Designing an antibody Fv against a monooxygenase

An arginine on one of the target's helices stands out at this site: in the starting design, heavy-chain side chains both hydrogen-bond to it and pack against it. The target is antibiotic biosynthesis monooxygenase from an Acidimicrobiaceae bacterium, possibly a single domain of it. All structures and outcomes here are model predictions, untested in the laboratory.

Target sequence: MQLIYFETVRDSHDNDDLHATAVADMRVLAEETDGFVQWRDRDEGLTYWGVVIFENEEAAVRWSTHPDHARIHNLAEGGLYASIRTIAFDSVRDKSYRDGA

Starting Fv: VH: EVQLQESGPSLVKPSQTLSLTCSVTGDSIDRRMWSWIRKFPGNKLEYMGYIQNSGDSAYHPSLKSRISITRDTSKNQYYLQLNSVTTEDTATYYCARSGLRYWGQGTSVTVSS VL: DIVLTQSPATLSVTPGDSVSLSCRASQSVSFMTHWYQQKSHESPRLLIKYADTLMSGIPSRFSGSGSGTDFTLSINSVETEDFGMYFCQQRYGDIYTFGGGTKLEIK

Computed backbone of the complex, before any changes:
Amino acid sequence: MQLIYFETVRDSHDNDDLHATAVADMRVLAEETDGFVQWRDRDEGLTYWGVVIFENEEAAVRWSTHPDHARIHNLAEGGLYASIRTIAFDSVRDKSYRDGA
Amino acid sequence: EVQLQESGPSLVKPSQTLSLTCSVTGDSIDRRMWSWIRKFPGNKLEYMGYIQNSGDSAYHPSLKSRISITRDTSKNQYYLQLNSVTTEDTATYYCARSGLRYWGQGTSVTVSS
Amino acid sequence: DIVLTQSPATLSVTPGDSVSLSCRASQSVSFMTHWYQQKSHESPRLLIKYADTLMSGIPSRFSGSGSGTDFTLSINSVETEDFGMYFCQQRYGDIYTFGGGTKLEIK
């Protein structure tokens, strides 16, 4: 699996609505990408961060290089964010535990 | 193949609460965002809101005071609750995956005395 | 409130004609407009996303253009299967608004 960590920081709350739209549409694009596994995120005021998981690097690249990804990203970058950070991780172990199993 | 199916009453009286269920097969509802849309007589569409995998929901501002979208991940179902309905809420109600690529068949709801 | 006005309300054409459907927003919505087709007794079908991006499986005779407040869906050489309702939708703010629709019908 490949996990993408992402973080955005805004200078003010002036563009909360545009930020919410950009996140929602970016998430929809990920969810509709073949090999999508999960999206988890957290809004901490002016800092927004999360993770998106794909089955493999090929799926993550399909998302990150999709033309709509660039358009939505540029909509948000027009003075919306003070910083944007992403980090890609490859899984080395995957374990699940169930209560009572 | 993802399939969505709406279920619920076809007739609701004014001032009552409309409650609909969307049953999802072929996908897990806790992995994605899910939406409700309605179509009024006269072919007008309205996006009502969505629920995300955290259980948090977002709503059309005009509905915010009387709408609730919830889920039960153990049943792979999500729900629409619309309080204090009037005849203006008569519509066909659709559930859809939030990319709006996969829709249910729609369920017709009439609000009438 | 962002209001989308679609025109004309009804468009009567002969198969083989080329047509353009208009969607106008009451304020700028950037590129954030989708187009849907709905035939009788069917659910809506996404044709075009983000003003100009044709969805997979949609015939190339469909195209979209526009930015800001003025958007156009074009159908080059209408086929009999294209008759039905067409809706635009904006996705710029918290309120996702649909236009009132254009009915494409056989002359």
């Amino acid at each position: 699996m490949q996990l993408i960590y992402f973080e955005t920081v805004r200078d003010s709350h002036d563009n909360d609505d545009l930020h919410a739209t950009a996140v929602a549409d970016m998430r929809v694009l990920a969810e509709e990408t073949d090999g999508f596994v999960q999206w988890r995120d957290r809004d901490e005021g002016l800092t927004y961060w999360g993770v998106v998981i794909f089955e493999n690097e090929e799926a993550a690249v399909r998302w990150s290089t999709h033309p709509d990804h660039a358009r939505i990203h540029n909509l948000a970058e027009g003075g919306l964010y003070a910083s944007i950070r992403t980090i890609a991780f490859d899984s080395v172990r995957d374990k699940s535990y169930r209560d009572g199993a | 193949e993802v399939q969505l199916q709406e279920s619920g009453p076809s007739l609701v009286k004014p001032s009552q609460t409309l409650s609909l269920t969307c049953s999802v097969t072929g996908d897990s509802i806790d992995r994605r965002m899910w939406s409700w849309i309605r179509k009024f007589p006269g072919n007008k569409l309205e996006y009502m809101g969505y629920i995300q995998n955290s259980g948090d929901s977002a709503y059309h501002p005009s509905l915010k005071s009387r709408i609730s979208i919830t889920r039960d991940t153990s049943k792979n179902q999500y729900y629409l609750q619309l309080n204090s309905v009037t005849t203006e809420d008569t519509a066909t109600y659709y559930c859809a995956r939030s990319g709006l690529r996969y829709w249910g068949q729609g369920t017709s709801v009439t609000v009438s005395s | 409130d962002i209001v989308l006005t679609q025109s004309p309300a009804t468009l009567s054409v002969t198969p083989g004609d080329s047509v353009s459907l208009s969607c106008r927003a009451s304020q700028s919505v950037s590129f954030m407009t989708h187009w849907y087709q709905q035939k009788s007794h069917e659910s809506p079908r996404l044709l075009i996303k983000y003003a100009d991006t044709l969805m997979s499986g949609i015939p190339s005779r469909f195209s979209g253009s526009g930015s800001g407040t003025d958007f156009t869906l074009s159908i080059n050489s209408v086929e009999t299967e294209d008759f039905g309702m067409y809706f635009c939708q904006q996705r710029y703010g918290d309120i996702y608004t649909f236009g009132g629709g254009t009915k494409l019908e056989i002359k």

H: and L: mark heavy- and light-chain residues, numbered sequentially along each chain; residues without a prefix belong to the target. The heavy chain meets that arginine, R27, along with E31 and the stretch from F36 to W39. The light chain covers the helical surface around T21, D25, D68, R71 and L75. Each step mutates the baseline, the best design so far, and is compared with it.

Step 1. L:F31V changes a CDR-L1 phenylalanine that packs against R71 and L75. Predicted binding is much weaker, and the baseline stands. No reliable pose emerges, but valine is probably too short to cover the leucine and the arginine's hydrocarbon stem.

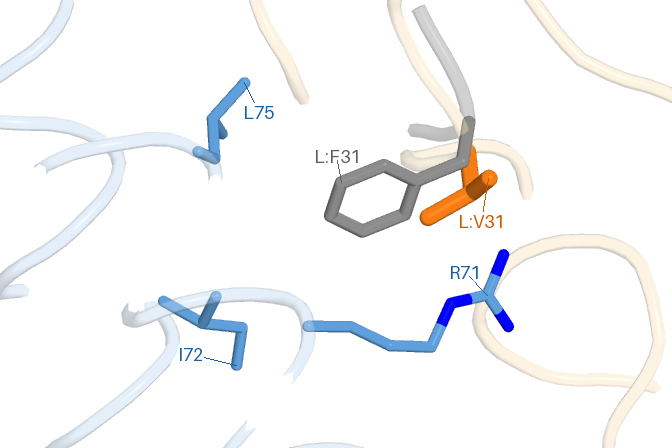
L:F31V overlaid on the earlier pose near R71, I72 and L75, with the old side chain gray, the new one orange and target residues blue. Each close-up shows one of several predicted models, with close polar atoms joined by dashes; the text goes by what most predictions agree on, which may be fewer bonds.

Step 2. L:T53I alters a CDR-L2 threonine that only grazes D68 and R71. The modelled interface deteriorates sharply, so threonine stays. The variant cannot be placed with confidence, and such faint contacts do not explain the loss. A larger nonpolar group may disturb the neighbouring salt bridges, L:K49 to D68 and L:D52 to R71.

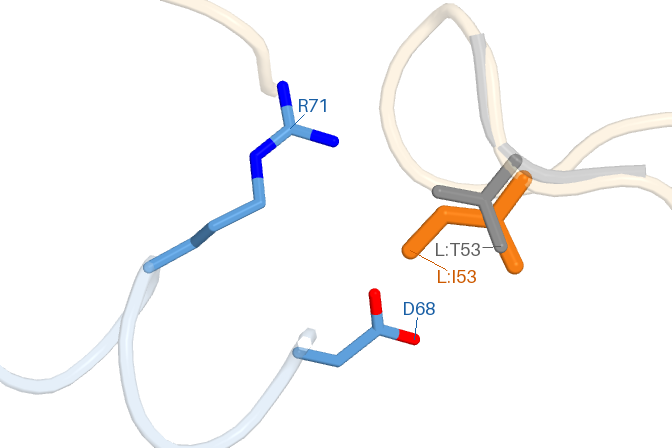
L:T53I overlaid on the earlier pose beside D68 and R71.

Step 3. H:R31Y replaces a CDR-H1 arginine that hydrogen-bonds to the backbone of F36 and V37 and packs on V37. Predicted binding is essentially unchanged, and the mutation is not kept. Tyrosine gives up those contacts and rests against Q38, where its packing may offset the lost bonds.

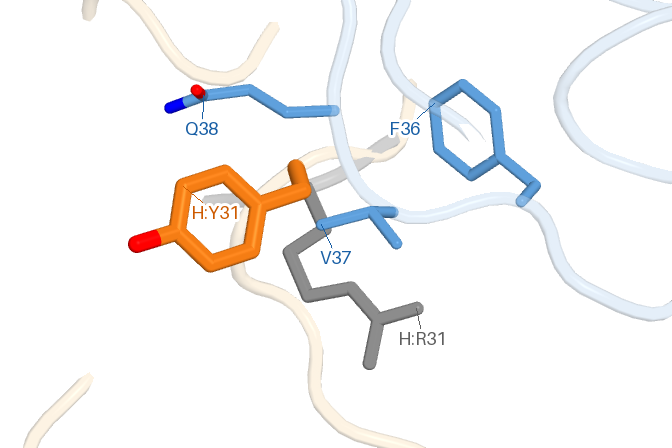
H:R31Y beside F36, V37 and Q38.

Step 4. In H:G99K+H:Y102P, both in CDR-H3, the original glycine brushes V28 and E32, and the tyrosine brushes E32. The pair is predicted to impair binding severely and is discarded. No trustworthy pose remains. Lysine might lack room, or proline might distort the loop, but their effects cannot be separated.

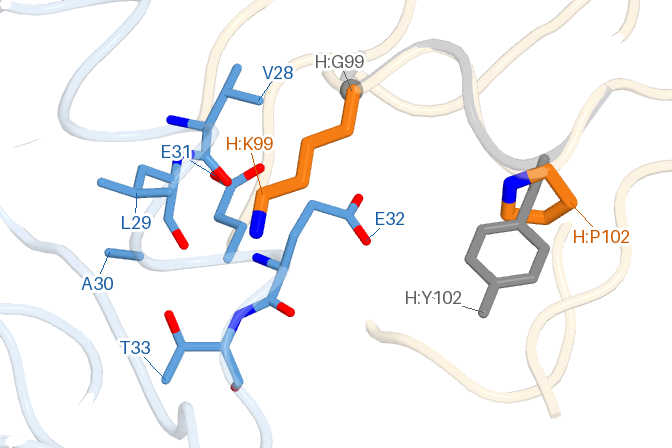
H:G99K+H:Y102P overlaid on the earlier pose near V28, E31 and E32.

Step 5. H:M33L changes a CDR-H1 methionine that packs on R27 and E31 and makes a backbone hydrogen bond to E31. The modelled interface is about as good as before, so the baseline holds. The pose shifts, placing leucine against A20 and A24. H:R31 and H:R32 lose their bonds to the target backbone; the former now packs on the like-charged R27, while the latter forms a salt bridge with E31. Gains and losses appear to cancel.

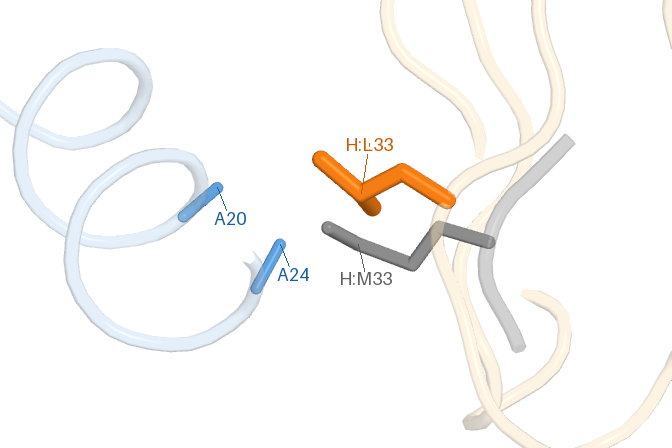
H:M33L near A20 and A24, with the old binder overlaid on the new pose.

Step 6. L:Y50Q concerns a CDR-L2 tyrosine that hydrogen-bonds to D25, packs on D25, D68 and I72, and bonds to R71 through its backbone. This is predicted to weaken binding greatly, and tyrosine is retained. The pose becomes uncertain. Glutamine can donate hydrogen bonds, but probably cannot reproduce the ring's fit between the helices.

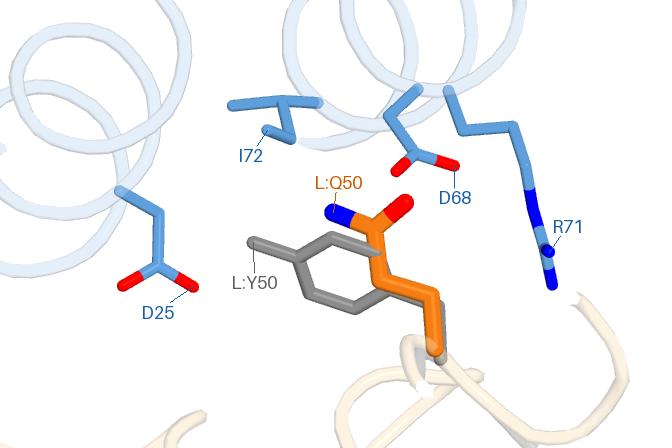
L:Y50Q overlaid on the earlier pose among D25, D68, R71 and I72.

Step 7. H:R32K+L:M32F changes both chains. The CDR-H1 arginine bonds to the E31 backbone and packs on E31 and F36, while the CDR-L1 methionine packs on D25 and L75. The modelled interface improves greatly, and this becomes the baseline. Lysine keeps the arginine's contacts, and phenylalanine adds T21 to the methionine's. L:F31 now reaches I72, and L:Y92 reaches D17 and T21. Fuller packing plausibly outweighs the loss of the H:R31 bond to F36 and of the salt bridges from H:R97 to E32 and L:R91 to D25, though neither mutation can be credited alone.

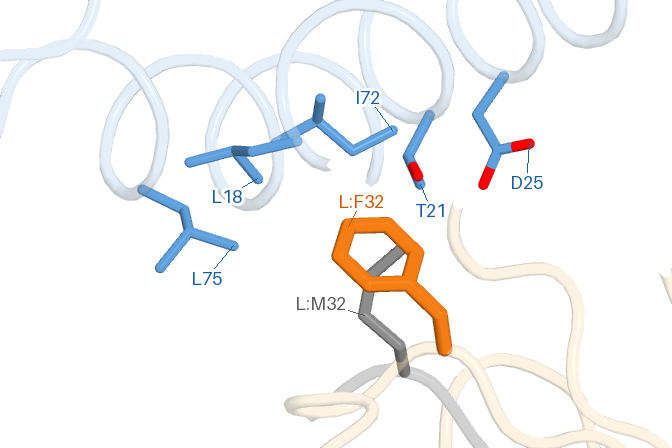
L:M32F among L18, T21, D25, I72 and L75.

Step 8. H:N53Q lengthens a CDR-H2 asparagine that hydrogen-bonds to R27 and the W39 backbone. Predicted binding is weaker, so asparagine remains. Glutamine makes the same bonds, leaving the contacts no obvious explanation to offer. Its extra methylene may cost more flexibility when fixed in place.

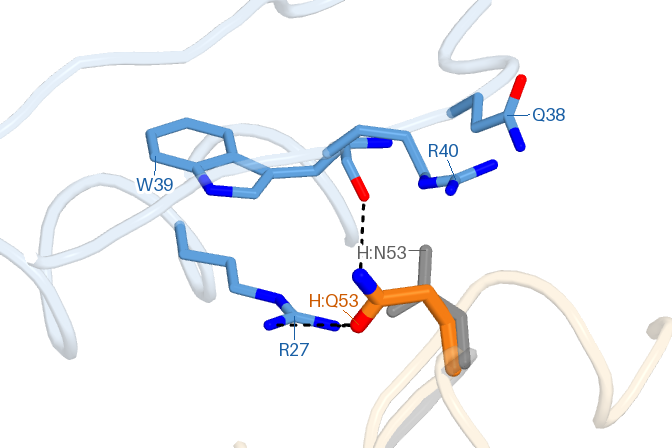
H:N53Q beside R27, Q38, W39 and R40.

Step 9. H:S54T adds a methyl group to a CDR-H2 serine in faint contact with R40. The mutation is predicted to strengthen binding and joins the baseline. Threonine packs against R40, probably by supplying a little nonpolar surface while keeping a hydroxyl suited to this polar edge.

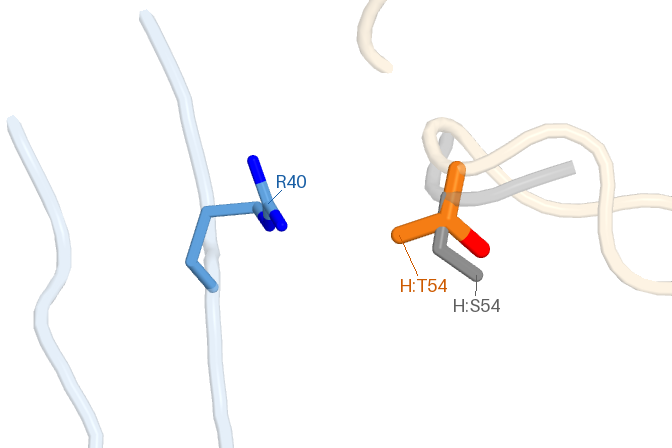
H:S54T next to R40.

Step 10. L:D94T replaces a CDR-L3 aspartate that just touches A20. Predicted binding is stronger, and the mutation is carried forward. Threonine makes equally little contact, so packing does not account for the gain. The aspartate lay near D17 in the starting design, which suggests that removing its charge relieves some repulsion.

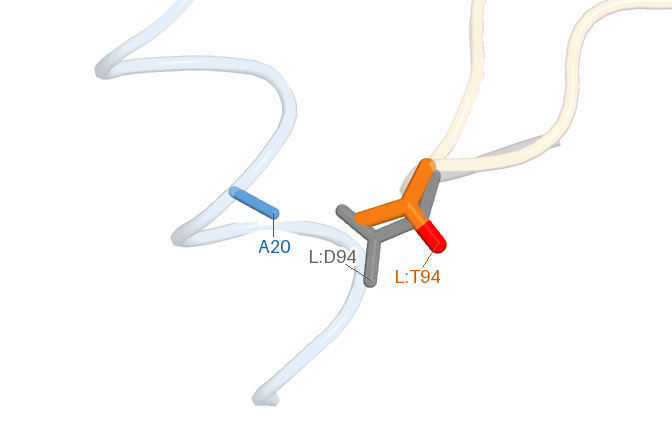
L:D94T near A20.

Step 11. L:Y96F removes the hydroxyl from a CDR-L3 tyrosine that grazes A24. The modelled interface deteriorates, and the baseline is kept. Phenylalanine has no consistent contact with the target. The hydroxyl may provide the reach or support the loop, but the evidence is thin.

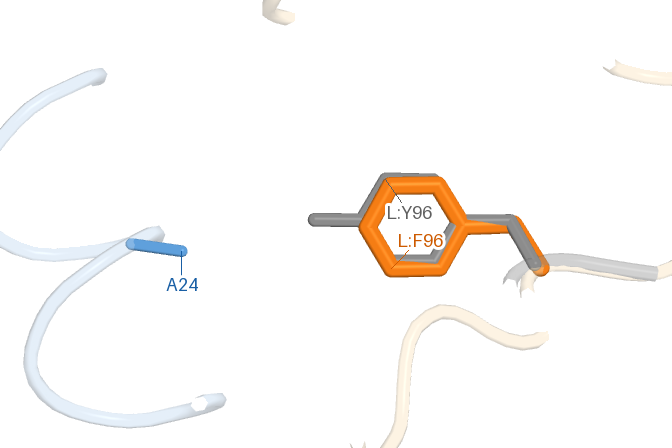
L:Y96F near A24.

Step 12. L:S30N+L:Y92W changes a CDR-L1 serine at the fringe of L75 and a CDR-L3 tyrosine packed on D17, L18 and T21. Together they make little difference to predicted binding, and neither is adopted. Asparagine packs on L75, tryptophan keeps the tyrosine's partners, and L:F32 gains I72. Another aromatic ring seems acceptable at L:92, although opposing effects of the mutations could be hidden.

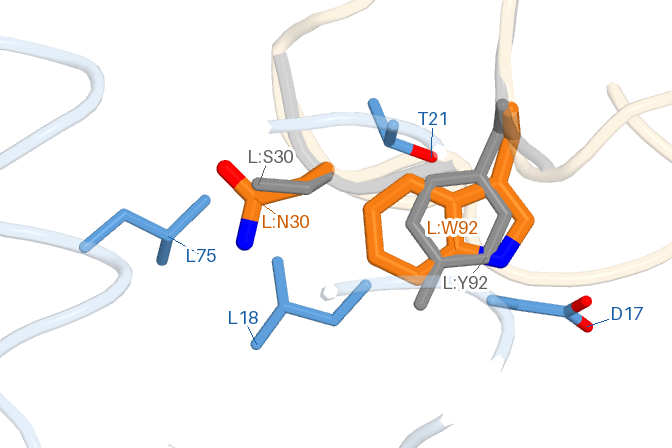
L:S30N+L:Y92W with D17, L18, T21 and L75.

Step 13. L:Y92P puts proline in place of the same tyrosine, which lies over D17, L18 and T21. It is predicted to impair binding heavily and is dropped. Proline only skims T21. L:F32 picks up L18, A22 and I72, but H:R31 loses its bond to V37 and H:M33 its packing on E31. This patch probably needs a broad ring, and proline may also reshape the loop.

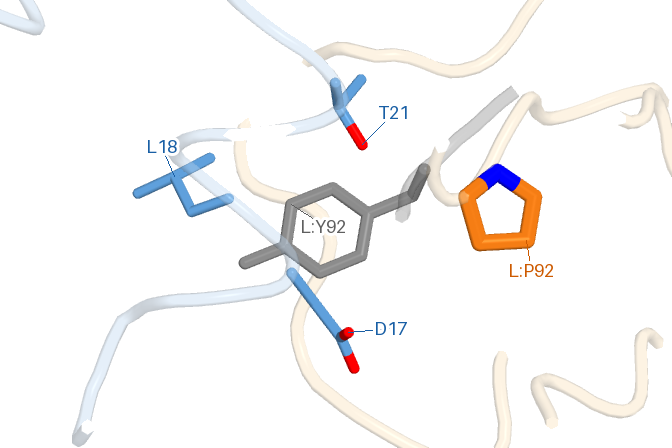
L:Y92P facing D17, L18 and T21.

Step 14. L:F32L+L:G93E alters the phenylalanine packed on T21, D25 and L75 and a CDR-L3 glycine whose backbone bonds to T21. Predicted binding is far weaker, leaving the baseline in place. Leucine retains only L75, and glutamate hardly meets T21. L:F31 loses I72 and L:Y92 loses D17, although the L:R91 salt bridge to D25 and the L:Y92 backbone bond to T21 return. Reduced packing, the loss of glycine or a new charge on this acidic face could each contribute.

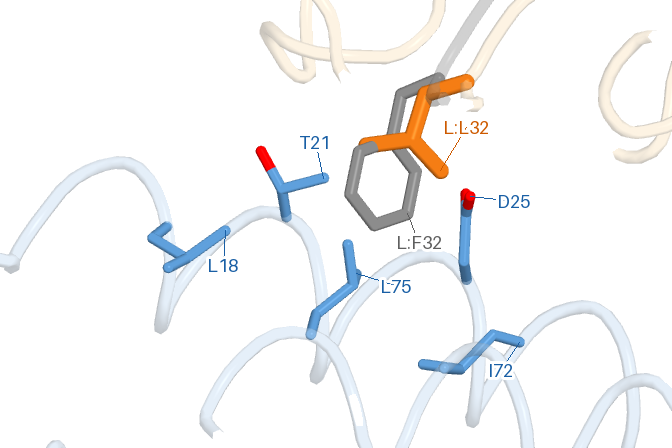
L:F32L among L18, T21, D25, I72 and L75.

Step 15. L:Y50W enlarges the tyrosine that now packs on D25 and D68 and hydrogen-bonds to D25 and, through its backbone, R71. The modelled interface deteriorates markedly, so tyrosine stays. Tryptophan preserves all these contacts and adds packing on R71 and I72, so the contacts do not explain the result. Taken with step 6, it suggests a space closely matched to tyrosine's shape.

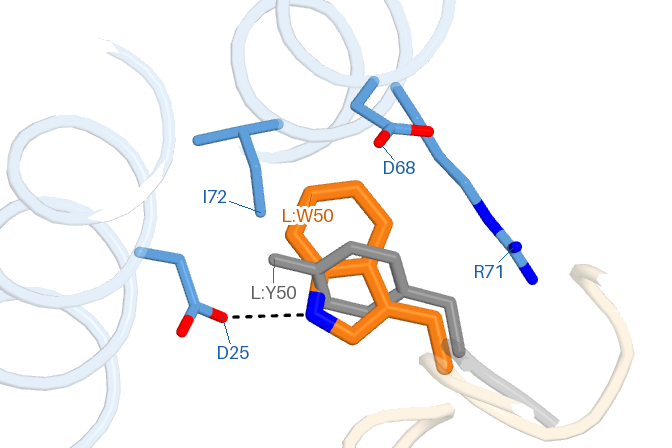
L:Y50W among D25, D68, R71 and I72.

The best design overall is the baseline from step 10, carrying H:R32K+H:S54T+L:M32F+L:D94T. Its interface is modelled with confidence, and its predicted binding is far stronger than that of the starting Fv.

Final Fv: VH: EVQLQESGPSLVKPSQTLSLTCSVTGDSIDRKMWSWIRKFPGNKLEYMGYIQNTGDSAYHPSLKSRISITRDTSKNQYYLQLNSVTTEDTATYYCARSGLRYWGQGTSVTVSS VL: DIVLTQSPATLSVTPGDSVSLSCRASQSVSFFTHWYQQKSHESPRLLIKYADTLMSGIPSRFSGSGSGTDFTLSINSVETEDFGMYFCQQRYGTIYTFGGGTKLEIK

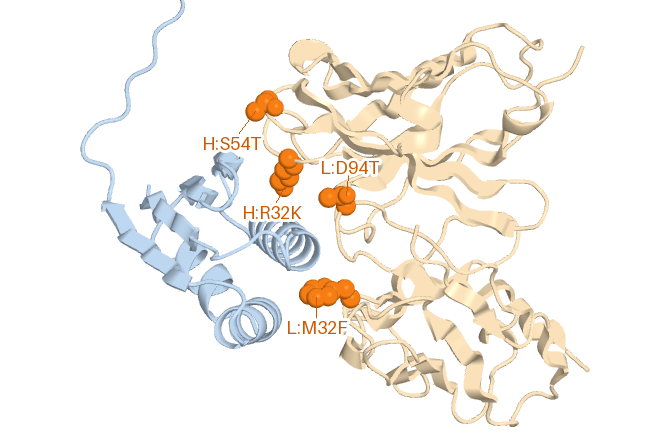
The final complex, with the target pale blue, the binder pale orange and side chains that differ from the start as orange spheres.

The predictions favor aromatic rings over the target's helices: L:F31 on R71, I72 and L75, L:Y50 on D25 and D68, and tyrosine or perhaps tryptophan at L:92 on D17, L18 and T21. L:F32 and L:G93 complete this surface in the best design, though neither is varied alone. Beside it, L:K49 and L:D52 pair with the opposite charges of D68 and R71.

On the heavy-chain side, the predictions favor a short amide at H:53 for R27 and the W39 backbone, and threonine at H:54 against R40. H:K32 and H:M33 lie against E31, while H:31 and H:33 each tolerate an alternative without gain. At the margins, neutral threonine is preferred to aspartate at L:94, threonine to isoleucine at L:53, and tyrosine to phenylalanine at L:96. The changes to avoid are shrinking the aromatic side chains, enlarging L:Y50, and introducing lysine and proline together at H:99 and H:102.